The target is a cytosolic protein, or possibly one domain of it: MDLEALPREDLISLVRIYSRNWLAHDGCWFLAAEERHGLKEAMELDRAAWARFAPAEARRIMEAFRIPHGGGLWSLGRALEYRLYATINRQECQAVDDHLMRFRMLECRVQATRQQKGLPAFPCRGVGLVEYSEFARAVDPRIETRCLHAPPDPVSTSYCEWEFALPQ

The starting design is a 70-residue minibinder: MTPEELDRFVELVAAGVSAFNRALDASSDEEEKARLERAMDRFAGKALRVFSSQGGTLSELRRRRRRAMQ

Predicted complex (target, then binder):
């Protein structure tokens, strides 16, 4: 397939389809692991996969969009906008001050899909800490990550919320 | 800030980014380009802090910046 020959509308459709298919396949892998080994082991495998994938994802984004290493919270915010989740979910990012950025997931396809299928909420805190901390460290190793809340936490104005801090 | 003041702020940020892009396009020195990219990122980060203090988001600032740069 010659990507350069495709019209813009088709390229946008491809990005959306690839993002959704990747997310669905990732979910199928998790469910297969859970069926065979139980939830605890599936969660450990998922964390291990994210530990490998998150830094690789960040590096690919940084190369493609010329985001500098060590560029701080602005660089992280830019990098987060190029993740496939940004094409699927509704997310917001705001600087609290020079050293603190908040990232909120206002709409989450993973959680919505599980709810529609009658499945329990995905327990995002443990896996998400690996995902976001490894992604953020790949952008700038000084960045520390904290989970403010995540499913299945009982009260939320967003599905999950993360805090990125640049110590100094 | 008033809406008019915020619009002017975004226009000034867009002008600054355009100036960085012109300097990058004119440079053939890898070390200079790296310095310019880091300086542009620091500038943009400070701009984001101001915009966030007015209730704005990173995505909104980037969209309005692009529009102002045309």
């Amino acid at each position: 397939m010659d990507l350069e020959a495709l019209p813009r509308e088709d390229l946008i459709s491809l990005v959306r389809i690839y993002s959704r298919n990747w997310l669905a396949h990732d979910g199928c892998w998790f469910l297969a692991a859970e069926e065979r080994h139980g939830l605890k082991e599936a969660m450990e495998l998922d964390r291990a996969a994210w530990a490998r994938f998150a830094p690789a994802e960040a590096r690919r984004i940084m190369e493609a969009f010329r985001i500098p290493h060590g560029g701080g919270l602005w660089s992280l915010g830019r990098a987060l906008e190029y993740r496939l989740y940004a094409t699927i979910n509704r997310q917001e990012c705001q600087a609290v001050d020079d050293h603190l950025m908040r990232f909120r997931m206002l709409e989450c396809r993973v959680q919505a899909t599980r709810q529609q299928k009658g499945l329990p909420a995905f327990p995002c805190r443990g896996v998400g800490l690996v995902e976001y901390s490894e992604f953020a460290r790949a952008v700038d190793p000084r960045i520390e990550t904290r989970c403010l809340h995540a499913p299945p936490d009982p009260v939320s104005t967003s599905y999950c919320e993360w805090e990125f801090a640049l110590p100094q | 800030m008033t809406p008019e003041e915020l619009d002017r702020f975004v226009e000034l940020v867009a002008a600054g980014v355009s100036a960085f892009n012109r300097a990058l396009d004119a440079s053939s020195d890898e070390e200079e380009k790296a310095r310019l990219e880091r300086a542009m990122d620091r500038f943009a980060g400070k701009a984001l802090r101001v915009f966030s203090s007015q209730g704005g988001t990173l995505s909104e600032l980037r969209r309005r910046r692009r529009r102002a740069m045309q």

In the starting model, binder helices 2 and 3 gather around target W74. The site extends to a target strand containing C93 and A95, with the target's charged R78, E81 and D98 nearby. All structures are predicted, and each outcome comes from comparing computed interfaces, not from measurement.

## Candidate 1

L48N, in helix 2, is strongly disfavored by the calculation. The leucine rests against target W74 and A95, whereas the asparagine variant cannot be placed reliably. A polar amide is probably a poor match for this nonpolar patch.

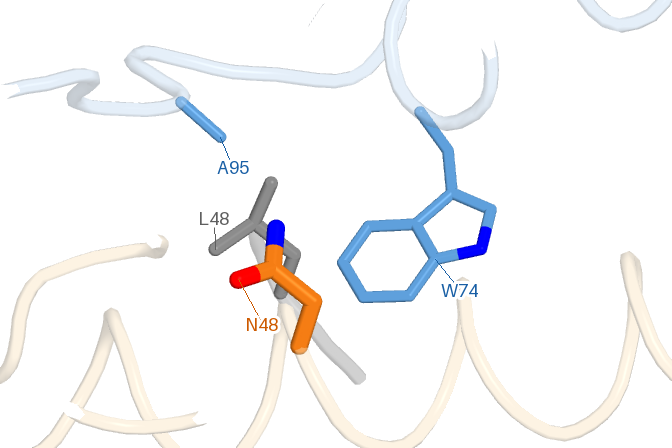
L48N beside target W74 and A95, with the old side chain gray, the new one orange and target residues blue. These views use one predicted model apiece and draw its polar contacts as dashes; a bond that most other predictions lack is treated as absent in the text.

## Candidate 2

With A44V, predicted affinity is far lower. The helix 2 alanine lies against target W74, and valine leaves no dependable binding arrangement. Its branched side chain may crowd the ring or suit the helix less well.

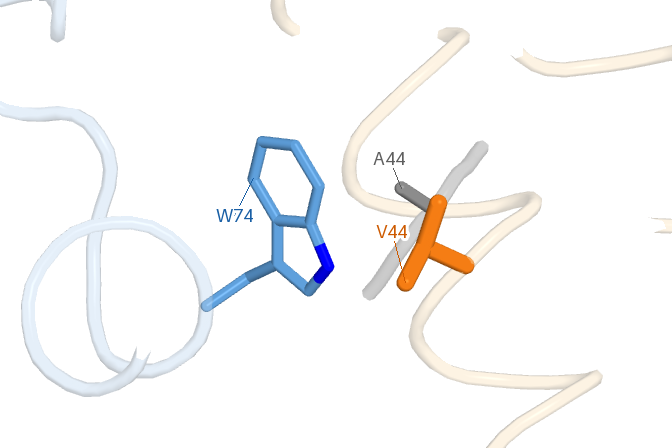
A44V beside target W74.

## Candidate 3

E30P, L48F, T57F and L58F together make the modelled interface deteriorate sharply. Originally, both leucines touch target W74, binder T57 meets target E92 and Q94, and binder E30 has no stable partner. The variant's placement is uncertain. Aromatic crowding or a proline in helix 2 could be responsible, but no mutation is isolated.

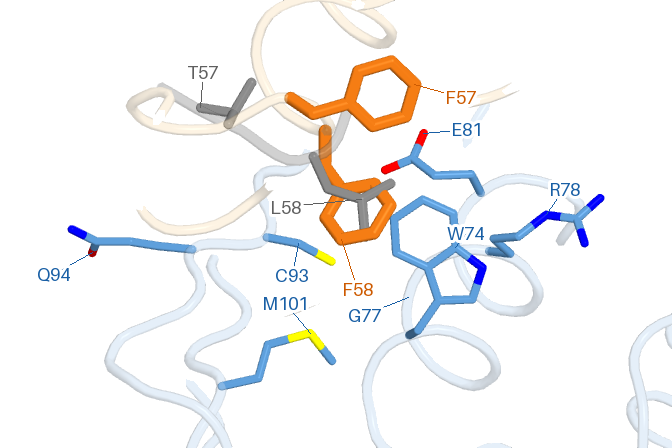
L58F and T57F near target W74, E81, C93 and Q94.

## Candidate 4

The calculation heavily disfavors E37K, D41E, A44I and L48I, all in helix 2. Binder E37 only grazes target R66, but the other original residues all lie against target W74. No reliable complex emerges, perhaps because the branched isoleucines fit poorly around that ring.

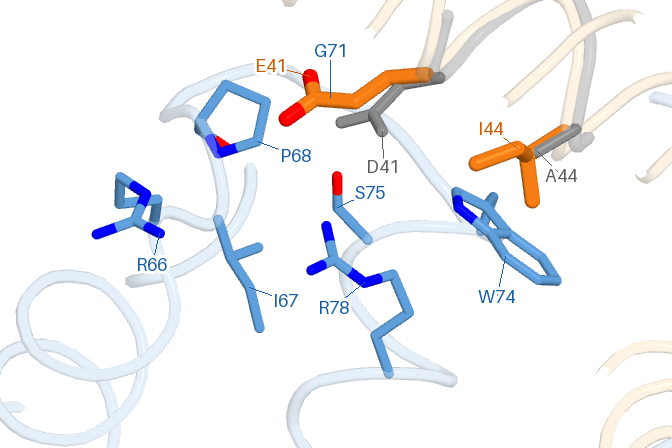
D41E and A44I laid onto the earlier pose, near target P68, W74 and S75.

## Candidate 5

D41Y gives much lower predicted affinity. The aspartate touches target P68 and W74 and hydrogen-bonds to target S75. Tyrosine may be too large for that space, and the model finds no convincing fit. The starting design remains the current lead.

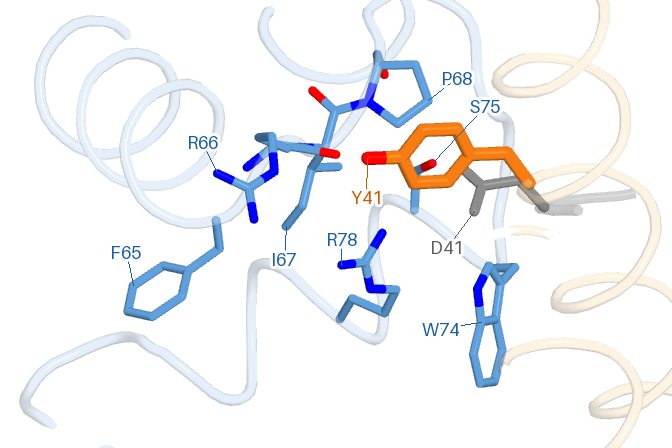
D41Y laid onto the earlier pose, near target P68, W74 and S75.

## Candidate 6

M40R improves the modelled interface and is carried forward. The helix 2 methionine has no lasting target contact, whereas arginine hydrogen-bonds to the backbone of target G70, despite the nearby positive charge of target R142.

The binder also shifts. Its D41 and A44 leave target W74, and D41 loses its bond to target S75. In helix 1, binder F9 and V10 now meet W74, with V10 also reaching target R78. The gain may reflect both the new bond and this rearrangement.

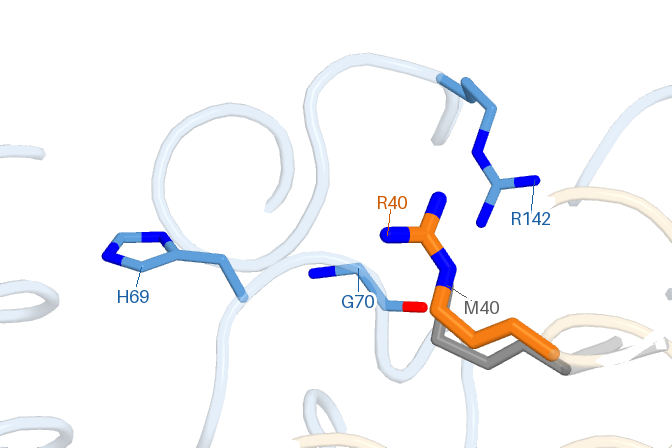
M40R near target H69, G70 and R142, with the old binder laid onto the new pose.

## Candidate 7

Predicted affinity falls steeply with L58P. In the current lead, this helix 3 leucine sits against target W74, G77 and R78; with proline, the binder has no trustworthy placement. Proline offers less nonpolar reach and lacks a backbone NH, so both packing and local structure may suffer.

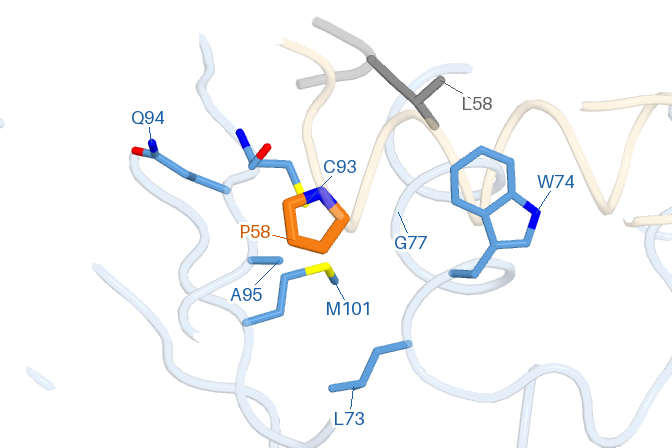
L58P laid onto the earlier pose, near target W74, G77 and C93.

## Candidate 8

V10G is disfavored by the calculation. Valine covers target W74 and R78, which glycine hardly reaches. Gains elsewhere, including a hydrogen bond from binder S52 to the target A95 backbone, apparently do not offset the lost packing. Glycine may also loosen helix 1.

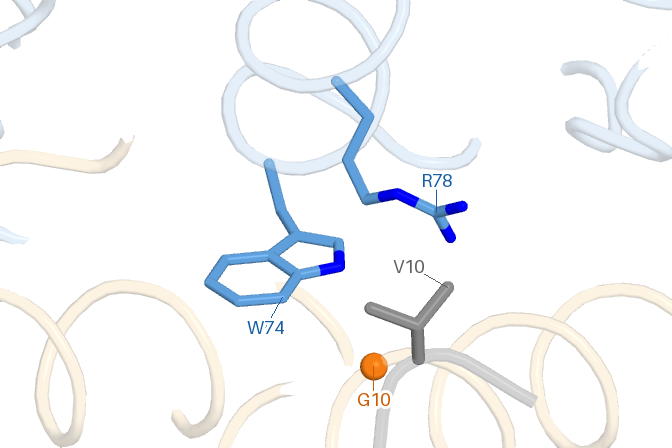
V10G beside target W74 and R78.

## Candidate 9

Combining D41E, L58F, S59V and R62S raises predicted affinity, and this candidate becomes the current lead. Binder E41 keeps the aspartate's salt bridge to target R142 and adds packing against it. Binder F58 retains the leucine's contacts and extends to target E81 and C93.

In exchange, binder positions 59 and 62 give up hydrogen bonds to target E81 and Y82, respectively, and binder T57 withdraws from target C93 and Q94. Fuller packing plausibly outweighs these losses, though no single mutation can take the credit.

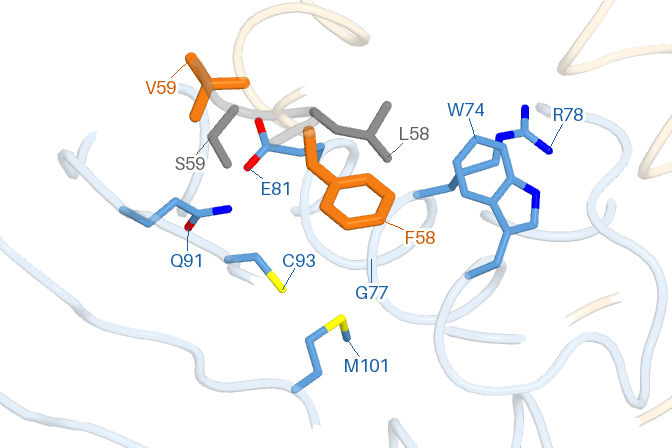
L58F and S59V near target W74, E81, Q91 and C93.

## Candidate 10

With V10E, A14M, V17I and E41D, the modelled interface deteriorates greatly. Binder E10 forms a salt bridge with target R78 but approaches the like-charged target E81. Binder M14 spreads from target P68 to I67, W74 and R78, while binder I17 keeps the valine's partners. The aspartate at 41 retains the salt bridge to target R142 but loses packing. Repulsion or crowding along helix 1 may outweigh the added contacts.

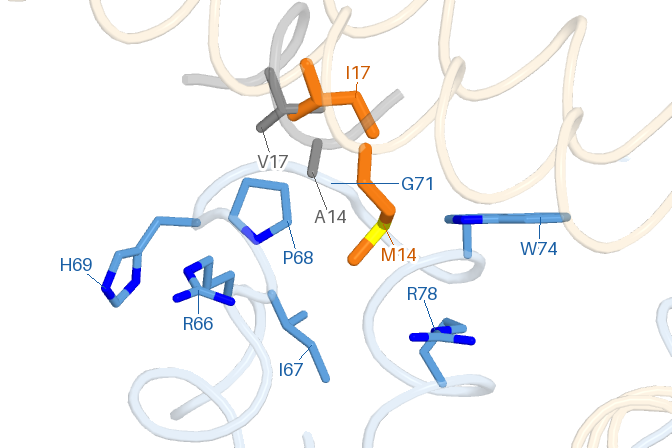
V17I and A14M near target I67, P68, G71 and W74.

## Candidate 11

A14S leaves predicted affinity essentially unchanged and is not retained. Serine preserves the alanine's contact with target P68 and adds a hydrogen bond to target R78, which may only repay the cost of displacing water.

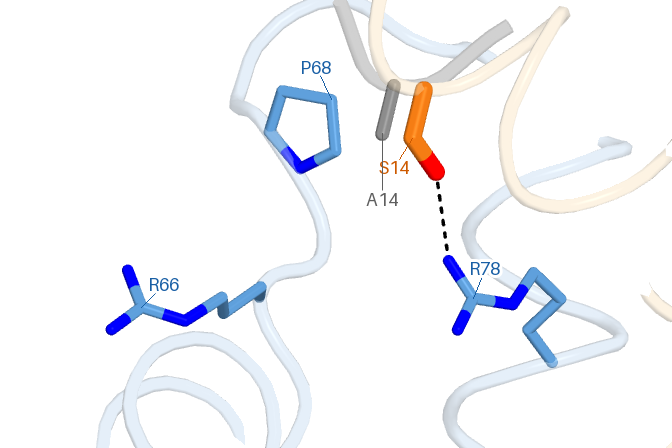
A14S near target R66, P68 and R78.

## Candidate 12

The set V10E, E41D, V59S and A68R lowers predicted affinity. Binder E10 gains a salt bridge to target R78, and binder D41 keeps the contacts with target R142. The binder's position 59 stays peripheral, and its position 68 has no consistent partner. These contacts do not explain the decline, although candidate 10 also contains V10E and E41D.

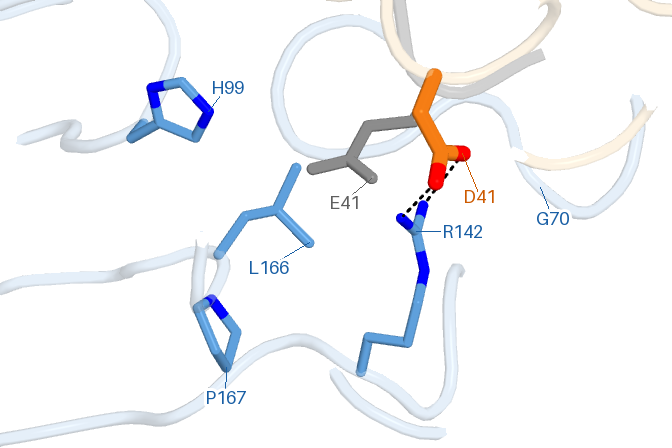
E41D near target G70, H99 and R142.

## Candidate 13

R49Y is strongly disfavored by the calculation. The helix 2 arginine lies against target D98 and forms a salt bridge with it, while tyrosine makes no persistent contact. Losing this charge pair is the likely cause.

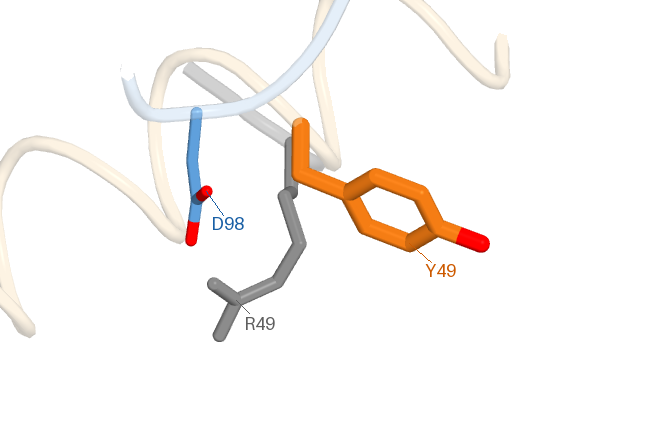
R49Y beside target D98.

## Candidate 14

The modelled interface is about as good with L61Y, so the current lead stands. In helix 3, leucine skims target W74 and R78, and tyrosine merely brushes target Y82. Trading such marginal contacts seems to matter little.

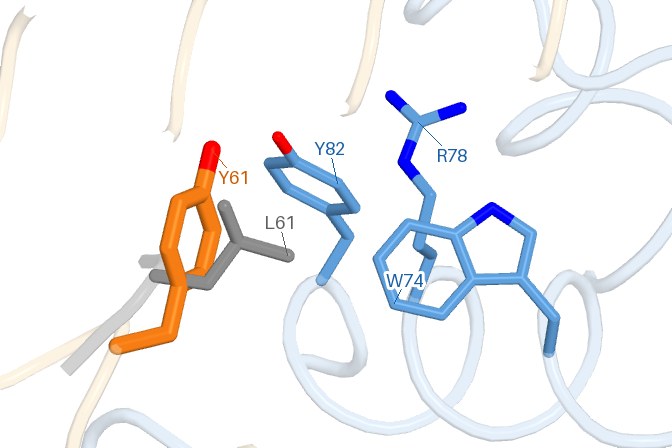
L61Y near target W74, R78 and Y82.

## Candidate 15

F58H makes little difference to predicted affinity and is not adopted. Histidine loses the phenylalanine's packing on the target helix around W74 but still touches target C93. It hydrogen-bonds to the target G77 backbone, and its own backbone pairs with that of C93. Polar bonds appear to compensate for the reduced packing.

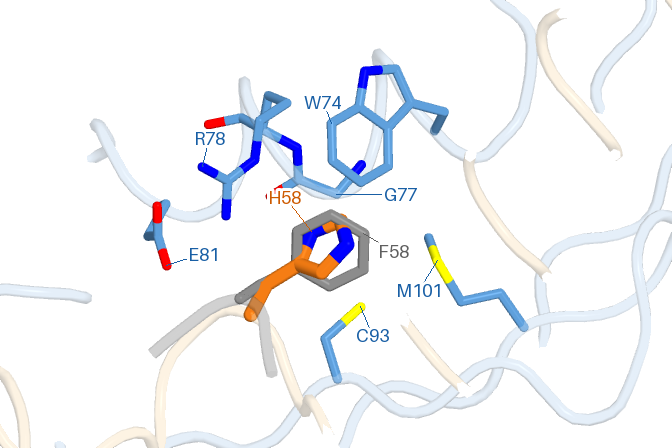
F58H near target W74, G77 and C93.

## Candidate 16

A14Y causes the modelled interface to deteriorate. Tyrosine meets target R78 instead of P68, and the binder shifts. Its V17 leaves target P68 and G71, and its N21 loses a hydrogen bond to the target H69 backbone. Although binder N21 and D25 now engage target R66, the large ring seems to push helix 1 out of a better position.

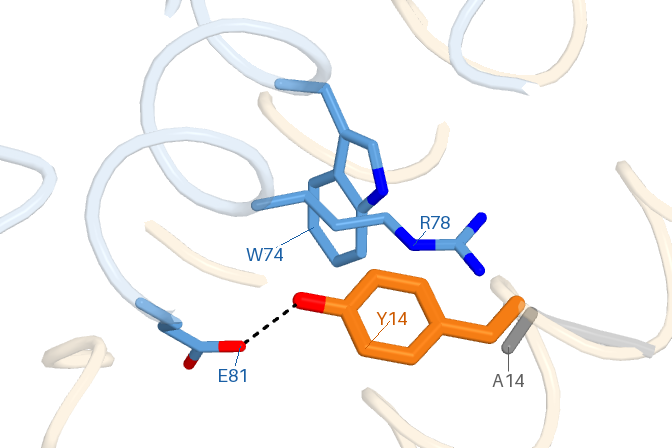
A14Y near target W74, R78 and E81, with the old binder laid onto the new pose.

## Candidate 17

The calculation is indifferent to E41R, and glutamate stays. Arginine replaces the salt bridge to target R142 with a like-charge contact, but also reaches target L166 and hydrogen-bonds to the target P167 backbone. These changes may cancel, suggesting that this salt bridge is replaceable.

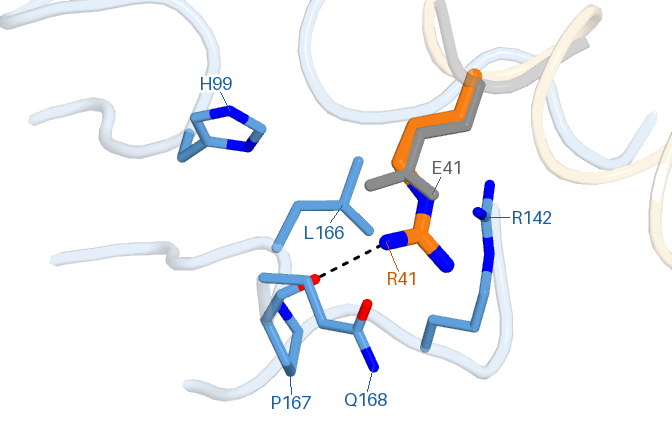
E41R near target R142, L166 and P167.

## Candidate 18

Predicted affinity is higher with V59S, which restores the starting residue and is kept. Both side chains only graze target E81 and Q91. However, binder T57 regains target Q94, and binder F58 forms a backbone hydrogen bond with target C93. The benefit is probably indirect, with serine letting the start of helix 3 settle against the target strand.

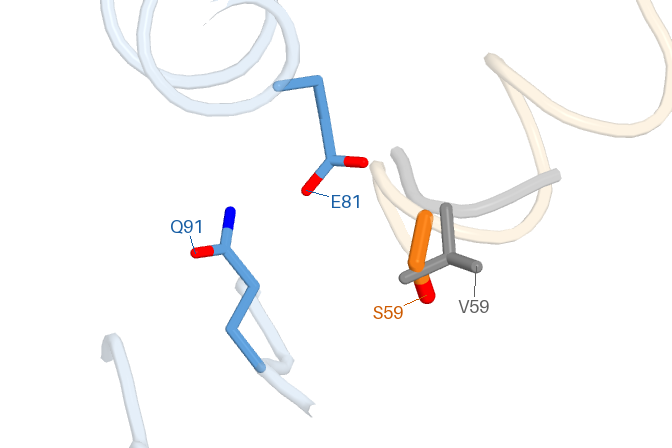
V59S beside target E81 and Q91.

## Final design and site preferences

Candidate 18 is the best overall, with far higher predicted affinity than the start. It carries M40R, D41E, L58F and R62S: MTPEELDRFVELVAAGVSAFNRALDASSDEEEKARLERARERFAGKALRVFSSQGGTFSELSRRRRRAMQ

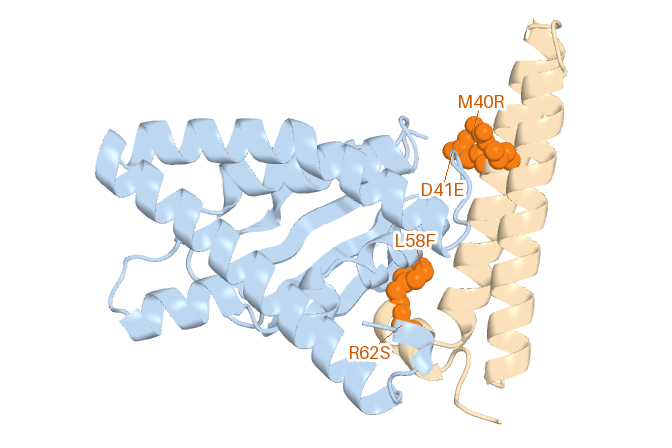
The final complex, with the target pale blue, the binder pale orange and side chains that differ from the start as orange spheres.

The predictions favor a nonpolar surround for target W74, supplied by binder F9, V10, V13, L48, F51, F58 and L61. Position 58 also pairs with the target C93 backbone and accepts phenylalanine or histidine, while serine is preferred to valine at 59. Around this core, the calculation favors arginine at binder position 49 for target D98, and arginine at 40 for the target G70 backbone. Binder position 41 tolerates a long side chain of either charge, and position 14 suits a small one facing target P68.

The predictions argue against asparagine at binder position 48, proline at 58, glycine at 10 and tyrosine at 14 or 49. Valine at 44 and tyrosine at 41 are also disfavored, though tested only in the starting pose, and glutamate at 10 is suspect only from combined mutations.